Minibinder design against the 5'-deoxynucleotidase HDDC2

The target is HDDC2, a 5'-deoxynucleotidase from Neoptera, and the sequence used may be a single domain of it. The site spans helices and loops and mixes hydrophobic side chains with charged ones. The binder has 63 residues and meets the site mainly through two helices.

Target sequence: MDIEKLQEFMELVGRLKHMKRTGWVLKNVSDPETIAGHMYRMAMFSFLVDNENLDKVKIMQMALIHDLAECIVGDITPSCGIPSEIKHKLEDEAMEDICKLLGDRGPMILEIFREYEKQESPEAKYVKDLDRLDLIMQAYEYEKRDNIPGKLEEFFTTTSGKIRHPFIQKLASEIIARRQALCCNLTTSV

Starting binder: QLLTYLKRVKRIIKEYFEEKKKKNDDSDDDDEDDYKEAIKYAYKALKLVLKNYHQLSRSSFSQ

Folding the sequences together gives this model.
């Protein structure tokens, strides 16, 4: 066991608590959520799983792991214009470096990350839908908090139609309905 | 550490576009300037993202 490497891992993970998500920064959202905040809420959403055929513990672990590489690579959004293959290569190499700090503990985390990246297992697909759900929930909350209805429309149009799991679709539909009511109240009242 | 990591980023970008060039190698060599520009663009975009996070990380961990 190498205590110095474990301390290095702890410091890398700690970066996520201070790193603002790029999508909100690019839209000039005030006091935007951190990457860790996003990952935390996704992990909490794993408690909403009511399907016995899904591994809830794996979903929770995967939610906490899927963006871990961003402590090194940063949060690369599609609007950055970078080929996805370059992003995946950078993140995979970052995950190898991070997991080496953990010795015998590292391979399990790396396997969970790579399972997510493959998007083949039902758990990985579910976590992707949780990522989409958290994104539109957060966008709605910012439009409401800052009284900027419609400003974050891009996140809804690029995301909501991609949600595939029926339960997550139902949750997303409620968010969208509440968002529409927010926009309607503001235009009607003025 | 940021400068060292940026060199690694540039290597990965170059390798990606060299592999893409090989898959398109039955054409001609005048596409070389297009690949050079794609590499520059990708590197510039990633450098900007990394600079933003490096500044935040430095203020948090330099203490």
């Amino acid at each position: 066991m190498d205590i110095e490497k474990l301390q290095e891992f702890m410091e890398l993970v700690g970066r996520l608590k201070h790193m603002k998500r790029t999508g909100w920064v690019l839209k000039n959202v005030s006091d935007p959520e951190t990457i860790a905040g996003h990952m935390y809420r996704m992990a909490m959403f794993s408690f909403l799983v009511d399907n016995e055929n899904l591994d809830k513990v794996k979903i929770m672990q995967m939610a906490l792991i899927h963006d871990l590489a961003e402590c090194i690579v940063g949060d690369i959004t599609p609007s950055c214009g970078i080929p996805s293959e370059i992003k995946h290569k950078l993140e995979d190499e970052a995950m190898e470096d991070i997991c080496k700090l953990l010795g015998d503990r590292g391979p399990m985390i790396l396997e969970i990350f790579r399972e997510y990246e493959k998007q083949e297992s039902p758990e990985a697909k579910y976590v992707k839908d949780l990522d989409r759900l958290d994104l539109i929930m957060q966008a709605y909350e910012y439009e409401k908090r800052d009284n900027i209805p419609g400003k974050l429309e891009e996140f809804f149009t690029t995301t909501s139609g991609k949600i595939r799991h029926p339960f997550i679709q139902k949750l997303a539909s409620e968010i969208i309905a509440r968002r529409q009511a927010l926009c309607c109240n503001l235009t009607t009242s003025v | 550490q940021l400068l060292t990591y940026l060199k690694r980023v540039k290597r990965i970008i170059k390798e990606y576009f060299e592999e893409k060039k090989k898959k398109n190698d039955d054409s001609d060599d005048d596409d070389e300037d297009d690949y050079k520009e794609a590499i520059k663009y990708a590197y510039k975009a990633l450098k900007l993202v990394l600079k933003n996070y490096h500044q935040l990380s430095r203020s948090s961990f330099s203490q």

Nothing here is measured: the structures are predictions, and every binding outcome is inferred from them. Each mutant is built on the baseline, the best design so far, and compared with it. Swapped residues always belong to the binder.

The first mutant is L56V, in helix 2, where the leucine has no stable contact with the target. Predicted binding is unchanged, and the starting design remains the baseline. The valine only grazes target His18, so there seems to be little to gain or lose.

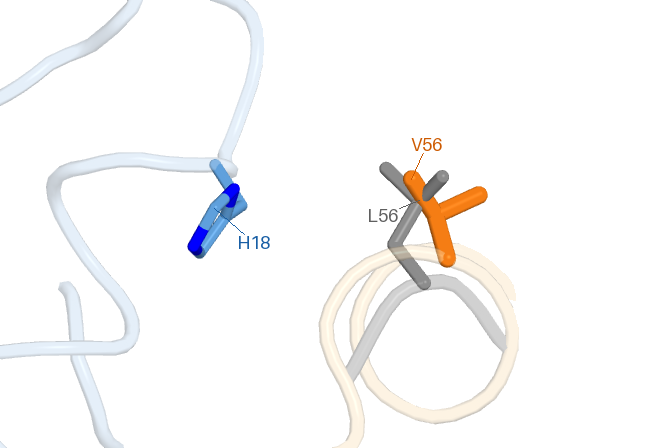
L56V near target His18, with the old side chain in gray, the new one in orange and target residues in blue. These views use one predicted model apiece and draw its polar contacts as dashes; the description keeps to bonds found in a majority of the models.

I12Q replaces a helix 1 isoleucine that rests against target Lys89, Leu90 and Glu93. The mutant is a poorer predicted binder and cannot be placed reliably on the target. A polar amide probably makes a poor partner for the leucine and the carbon stems of its charged neighbors.

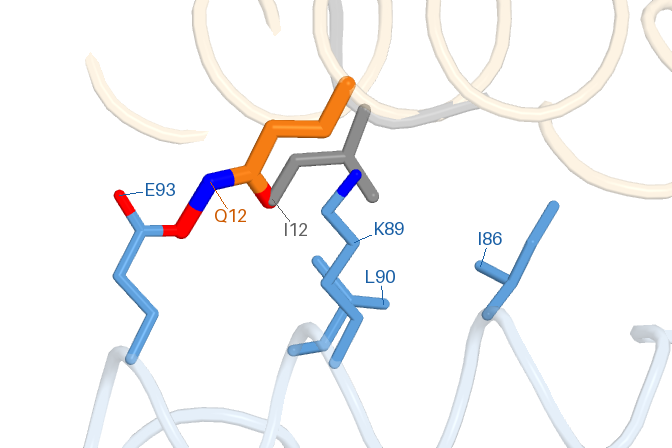
I12Q with target Ile86, Lys89, Leu90 and Glu93.

Y5F and Y53M come together. Tyr5, in helix 1, touches target Ile72. Tyr53, in helix 2, lies against target Met19, Gly74 and Asp75 and hydrogen-bonds to Thr22 and the Lys20 backbone. Predicted binding holds steady. The binder shifts, with Phe5 reaching Ile72 and Val73 and Met53 finding no lasting partner. Tyr53's contacts appear dispensable, at least alongside Phe5.

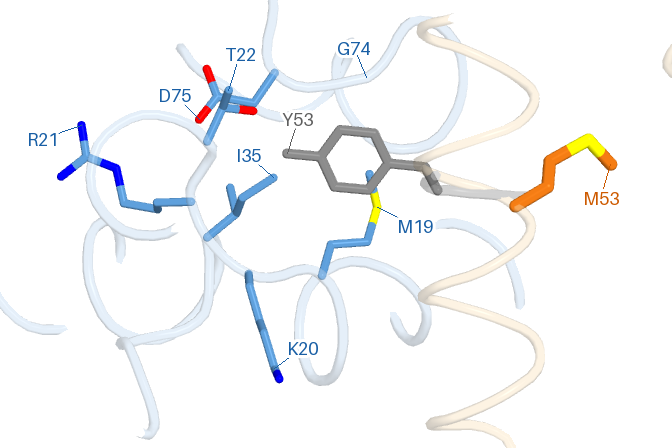
Y53M with target residues including Met19, Lys20, Thr22, Gly74 and Asp75.

V49A shortens a helix 2 residue that brushes target Val73, Gly74 and Cys80, while F61Y alters a loop residue with no regular partner. Predicted binding is about the same. Neither new side chain holds a contact, but the binder moves: Tyr5, Arg8 and Tyr41 gain packing against target Val73, Glu93 and Pro83 respectively, and Leu46 leaves Ile76, Ile82 and Leu90. The gains and losses may cancel.

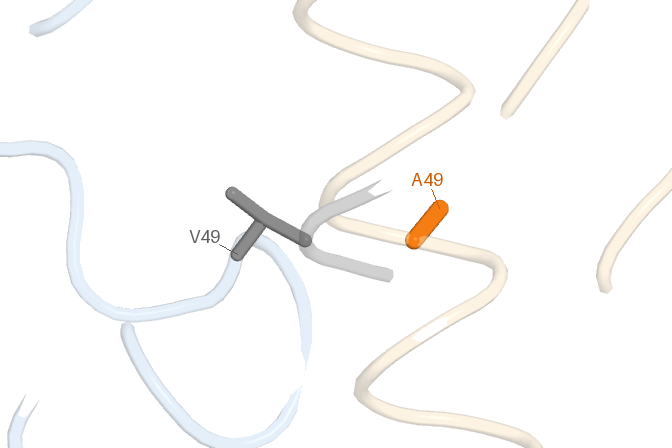
V49A, with the old binder laid onto the new pose and no target residue close enough to draw.

Y16R replaces a helix 1 ring that covers target Pro83, Glu85 and Ile86. The swap is predicted to weaken binding, and no dependable pose emerges. Arginine could in principle pair with Glu85, but it likely cannot replace a broad ring against proline and isoleucine.

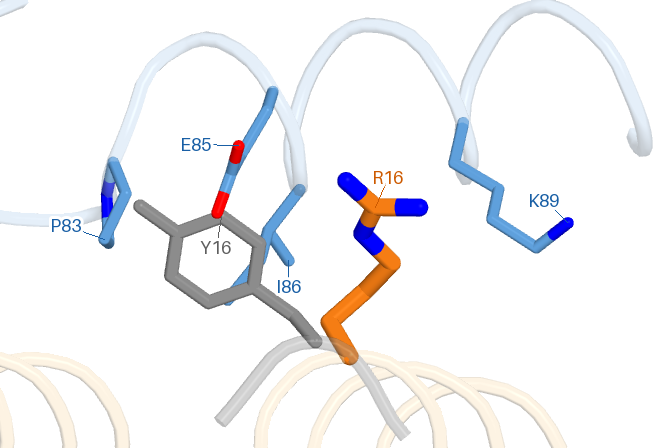
Y16R with target Pro83, Glu85, Ile86 and Lys89.

I13V and L50T act on Ile13, which touches target Ile86 from helix 1, and Leu50, which touches target Val73 from helix 2. Predicted binding is unchanged. Val13 keeps its partner, while Thr50 has none. Elsewhere, Arg8, Ile12 and Leu56 gain packing against target Glu93, Ile86 and Arg15 respectively, as Leu46 loses Leu90 and Tyr53 loses Gly74 and Asp75. The interface seems able to absorb these smaller side chains.

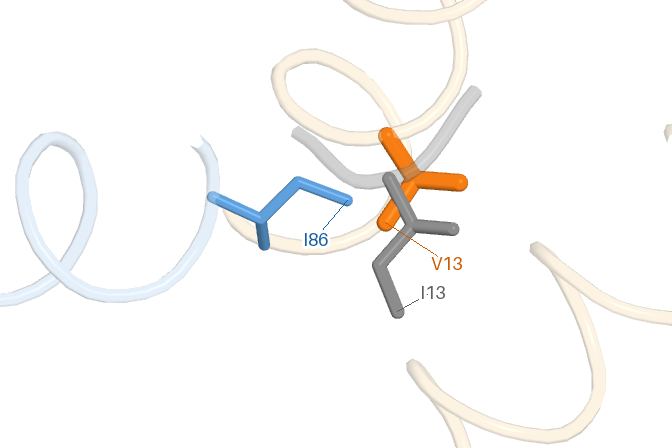
I13V beside target Ile86.

R8Y removes a helix 1 arginine that forms salt bridges with target Glu93 and Asp97. Predicted binding is reduced, and the binder's placement becomes uncertain. A neutral ring cannot balance these carboxylates, which is the likely cost.

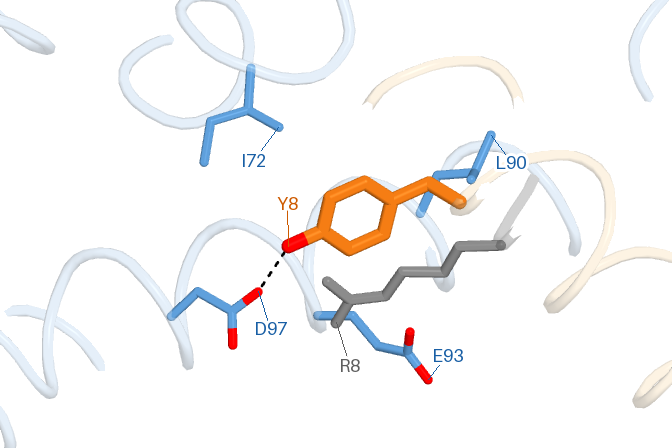
R8Y with target Ile72, Leu90, Glu93 and Asp97.

F61Y alone adds a hydroxyl to the loop phenylalanine, which has no settled contact. The mutant is a comparable predicted binder. Tyr61 lies against target Arg15 and His18 and hydrogen-bonds to the backbone of Gly14 and Arg15. The contacts do not explain why this brings no benefit.

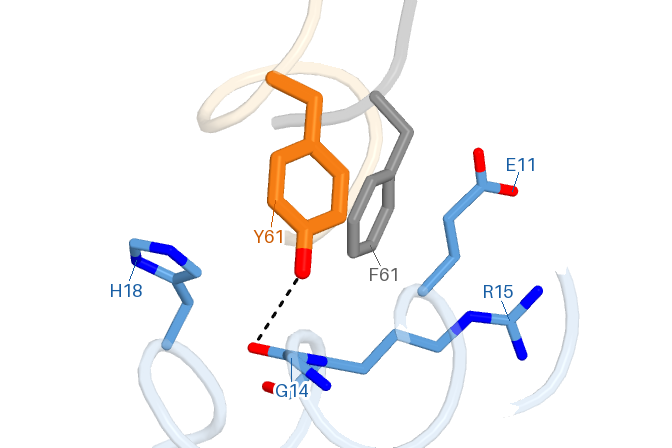
F61Y with target Glu11, Gly14, Arg15 and His18.

I12L exchanges the isoleucine against target Lys89, Leu90 and Glu93 for its isomer. Predicted binding is reduced, with no trustworthy pose. Leucine is similarly hydrophobic but branches farther from the backbone, so shape probably matters here as well.

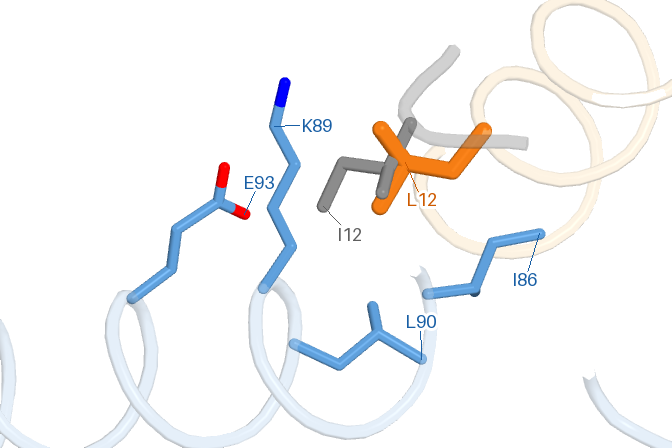
I12L with target Ile86, Lys89, Leu90 and Glu93.

I12L and Y16R together alter the helix 1 face that runs along the target from Pro83 to Glu93. This is a poorer predicted binder, and its position is unresolved. Each swap is unfavorable alone, and neither appears to compensate for the other.

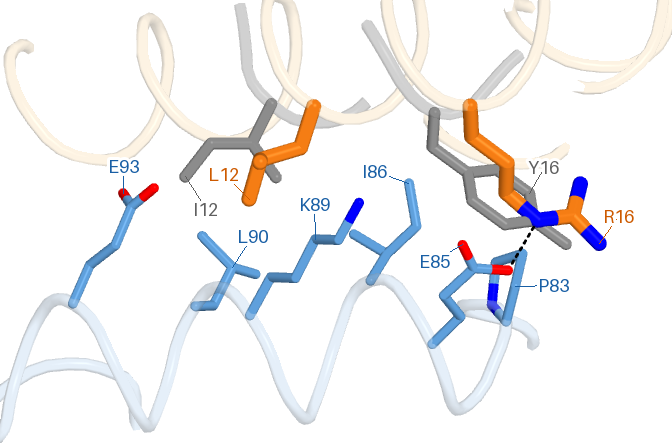
I12L and Y16R with target Pro83, Glu85, Ile86, Lys89, Leu90 and Glu93.

R8E reverses the charge facing target Glu93 and Asp97, and comes with L56V at the leucine that lacks a firm contact. The pair is predicted to weaken binding and yields no reliable complex. Since L56V alone is neutral, the likely cause is Glu8, which would trade attraction for repulsion.

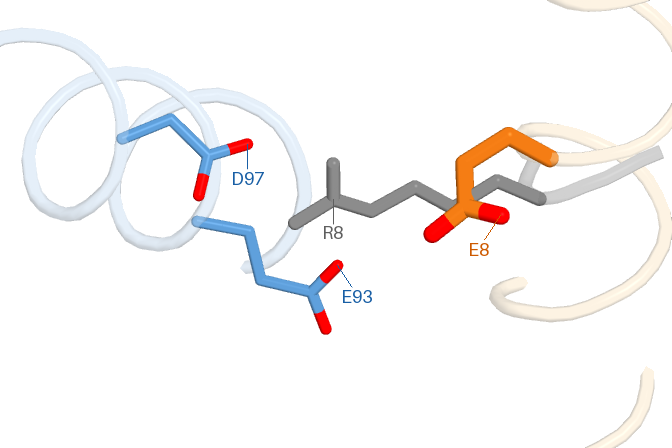
R8E with target Glu93 and Asp97.

Y41F takes the hydroxyl off a helix 2 ring that sits against target Gly81. Predicted binding stays level. Phe41 keeps the same contact, suggesting that the hydroxyl adds little.

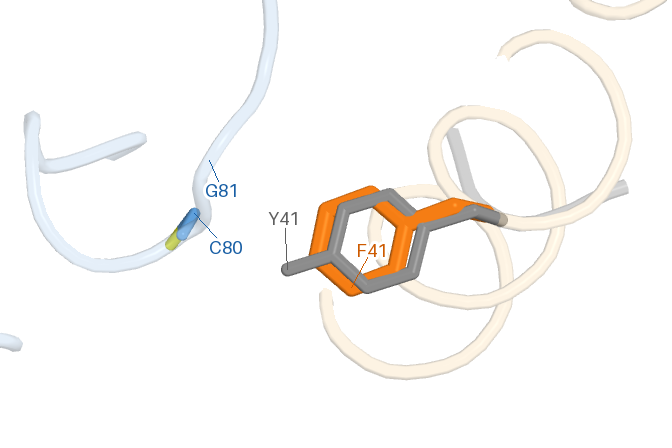
Y41F with target Cys80 and Gly81.

Y5Q and R8K replace the ring against target Ile72 and the arginine paired with target Glu93 and Asp97. Predicted binding is reduced, and the model settles on no clear pose. Glutamine gives up aromatic surface, while lysine keeps the charge but lacks arginine's reach and forked hydrogen-bonding group. Either swap, or both, could be responsible.

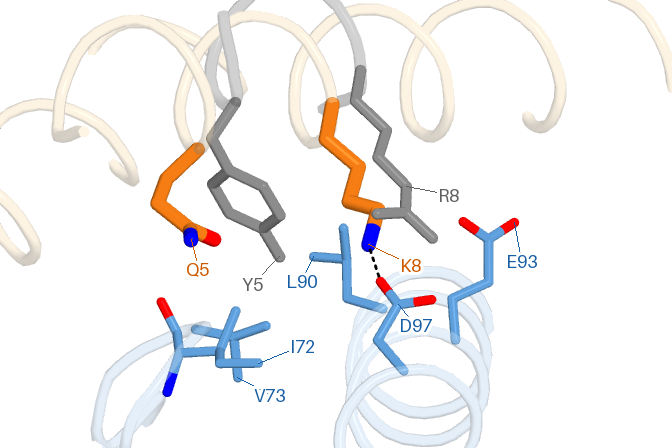
R8K and Y5Q with target Ile72, Val73, Leu90, Glu93 and Asp97.

I12H puts an imidazole where isoleucine meets target Lys89, Leu90 and Glu93. The mutant is a poorer predicted binder, with no convincing placement. A flat, polar ring probably matches neither the shape nor the chemistry of this spot.

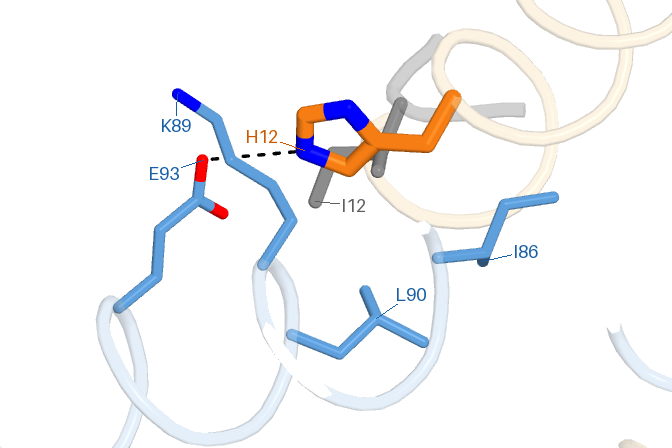
I12H with target Ile86, Lys89, Leu90 and Glu93.

A45L and L48V both fall in helix 2, where Ala45 touches target Ile82 and Leu48 has no consistent contact. Predicted binding is greatly improved, and this mutant becomes the baseline. The binder shifts so that Leu45 nestles against target Ile76, Ile82 and Leu90, the patch that Leu46 now vacates, and Val48 meets Gly74. In helix 1, Tyr5 gains target Val73 and Leu90, and Arg8 adds packing against Glu93. Leucine plausibly fills the hydrophobic patch while the shorter valine lets the helix approach the loop, but neither swap is tested alone.

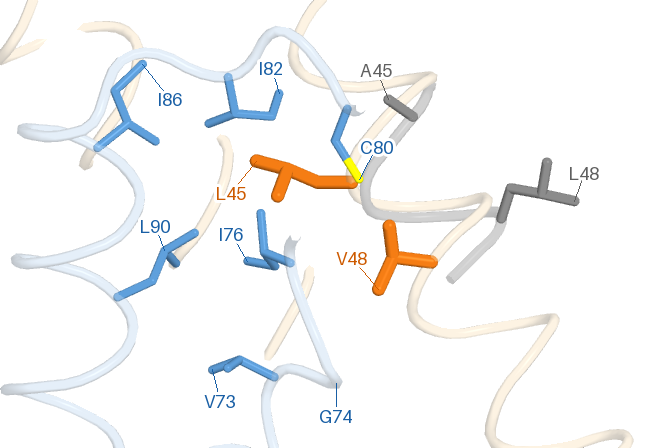
A45L and L48V, with the old binder laid onto the new pose, among target residues including Gly74, Ile76, Ile82 and Leu90.

On this baseline, I12V trims the isoleucine, which now touches target Ile86, Lys89, Leu90 and Glu93. Predicted binding is unchanged. Val12 keeps all but Glu93, and the binder's Arg8 and Val9 pick up Leu90. Unlike glutamine, leucine and histidine, valine shares isoleucine's branch at the beta carbon. That may be what the position needs, though those swaps were made on the earlier baseline.

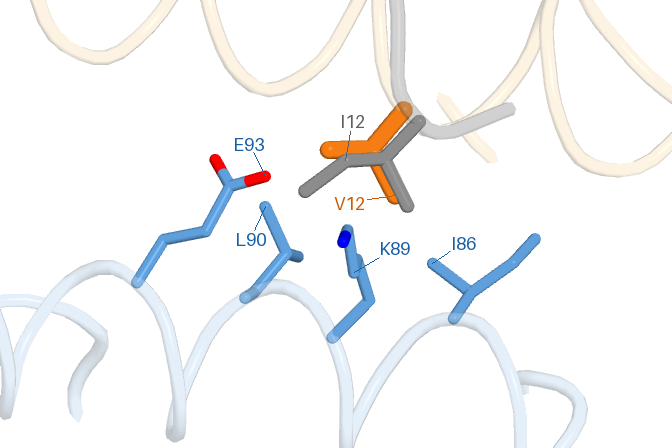
I12V with target Ile86, Lys89, Leu90 and Glu93.

N52A shortens a helix 2 asparagine that leans on target Met19. The swap is predicted to strengthen binding and is carried into the baseline. Ala52 makes only glancing contact with Met19, so added packing at this position does not explain the gain. Removing a polar amide from beside methionine may help, as may alanine's preference for helices.

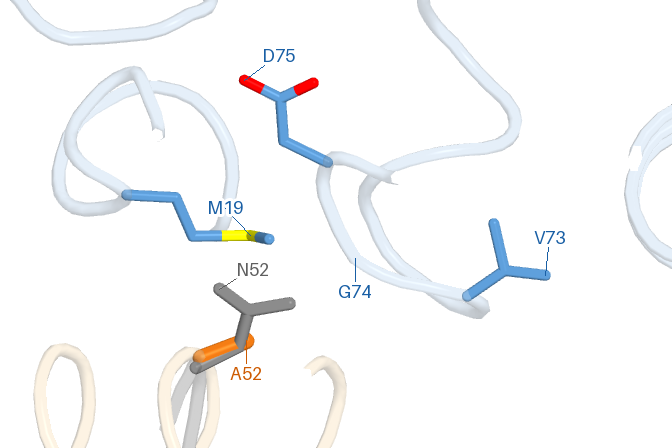
N52A with target Met19, Val73, Gly74 and Asp75.

I13V, now alone, removes a methyl group from the residue touching target Ile86. Predicted binding is much the same, and the baseline is kept. Val13 still reaches Ile86, so the extra carbon seems unnecessary.

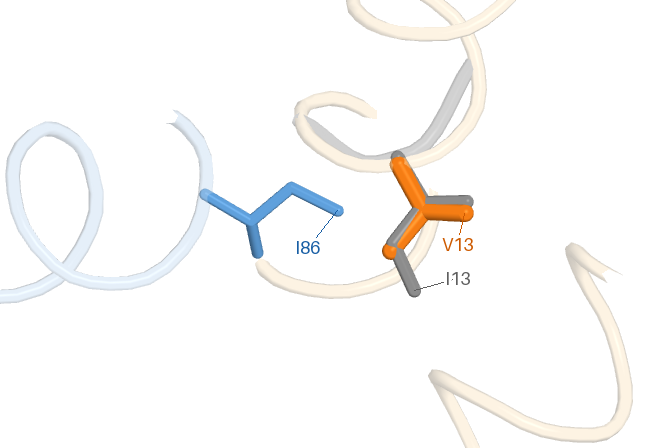
I13V beside target Ile86.

The best design carries A45L, L48V and N52A. It is a far better predicted binder than the starting design, and its interface is modelled with confidence.

Final binder: QLLTYLKRVKRIIKEYFEEKKKKNDDSDDDDEDDYKEAIKYAYKLLKVVLKAYHQLSRSSFSQ

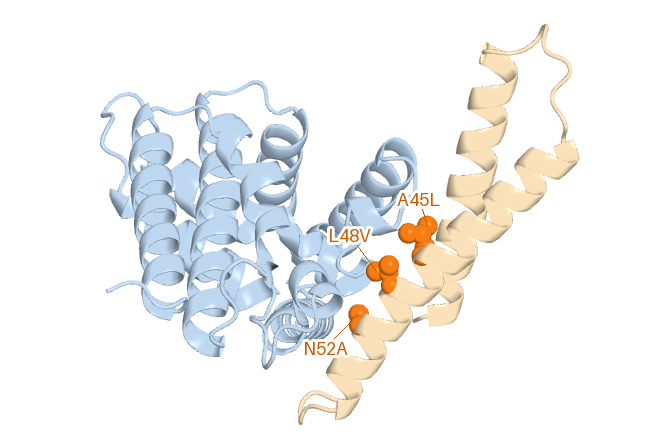
The final complex, with the target in pale blue, the binder in pale orange and side chains that differ from the start as orange spheres.

Against this target, the predictions favor hydrophobic packing over Ile76, Ile82, Ile86 and Leu90, flanked by charge pairs. On binder helix 2, they favor Leu45 in that patch together with Val48 against target Gly74, and alanine over asparagine at position 52, near target Met19.

On helix 1, they favor arginine at position 8 facing target Glu93 and Asp97, isoleucine or valine at 12 against Leu90, and tyrosine at 16 over Pro83 and Ile86. Position 5 appears to suit an aromatic ring near target Ile72 and Val73. The final model also has salt bridges from binder Arg11 to target Glu93 and from binder Glu15 to target Lys89, though neither residue is varied.

The swaps to avoid, by these predictions, are tyrosine or glutamate at 8, glutamine, histidine or even leucine at 12, arginine at 16, and Gln5 combined with Lys8. The conservative swaps tried at 13, 41, 56 and 61 leave predicted binding about where it is.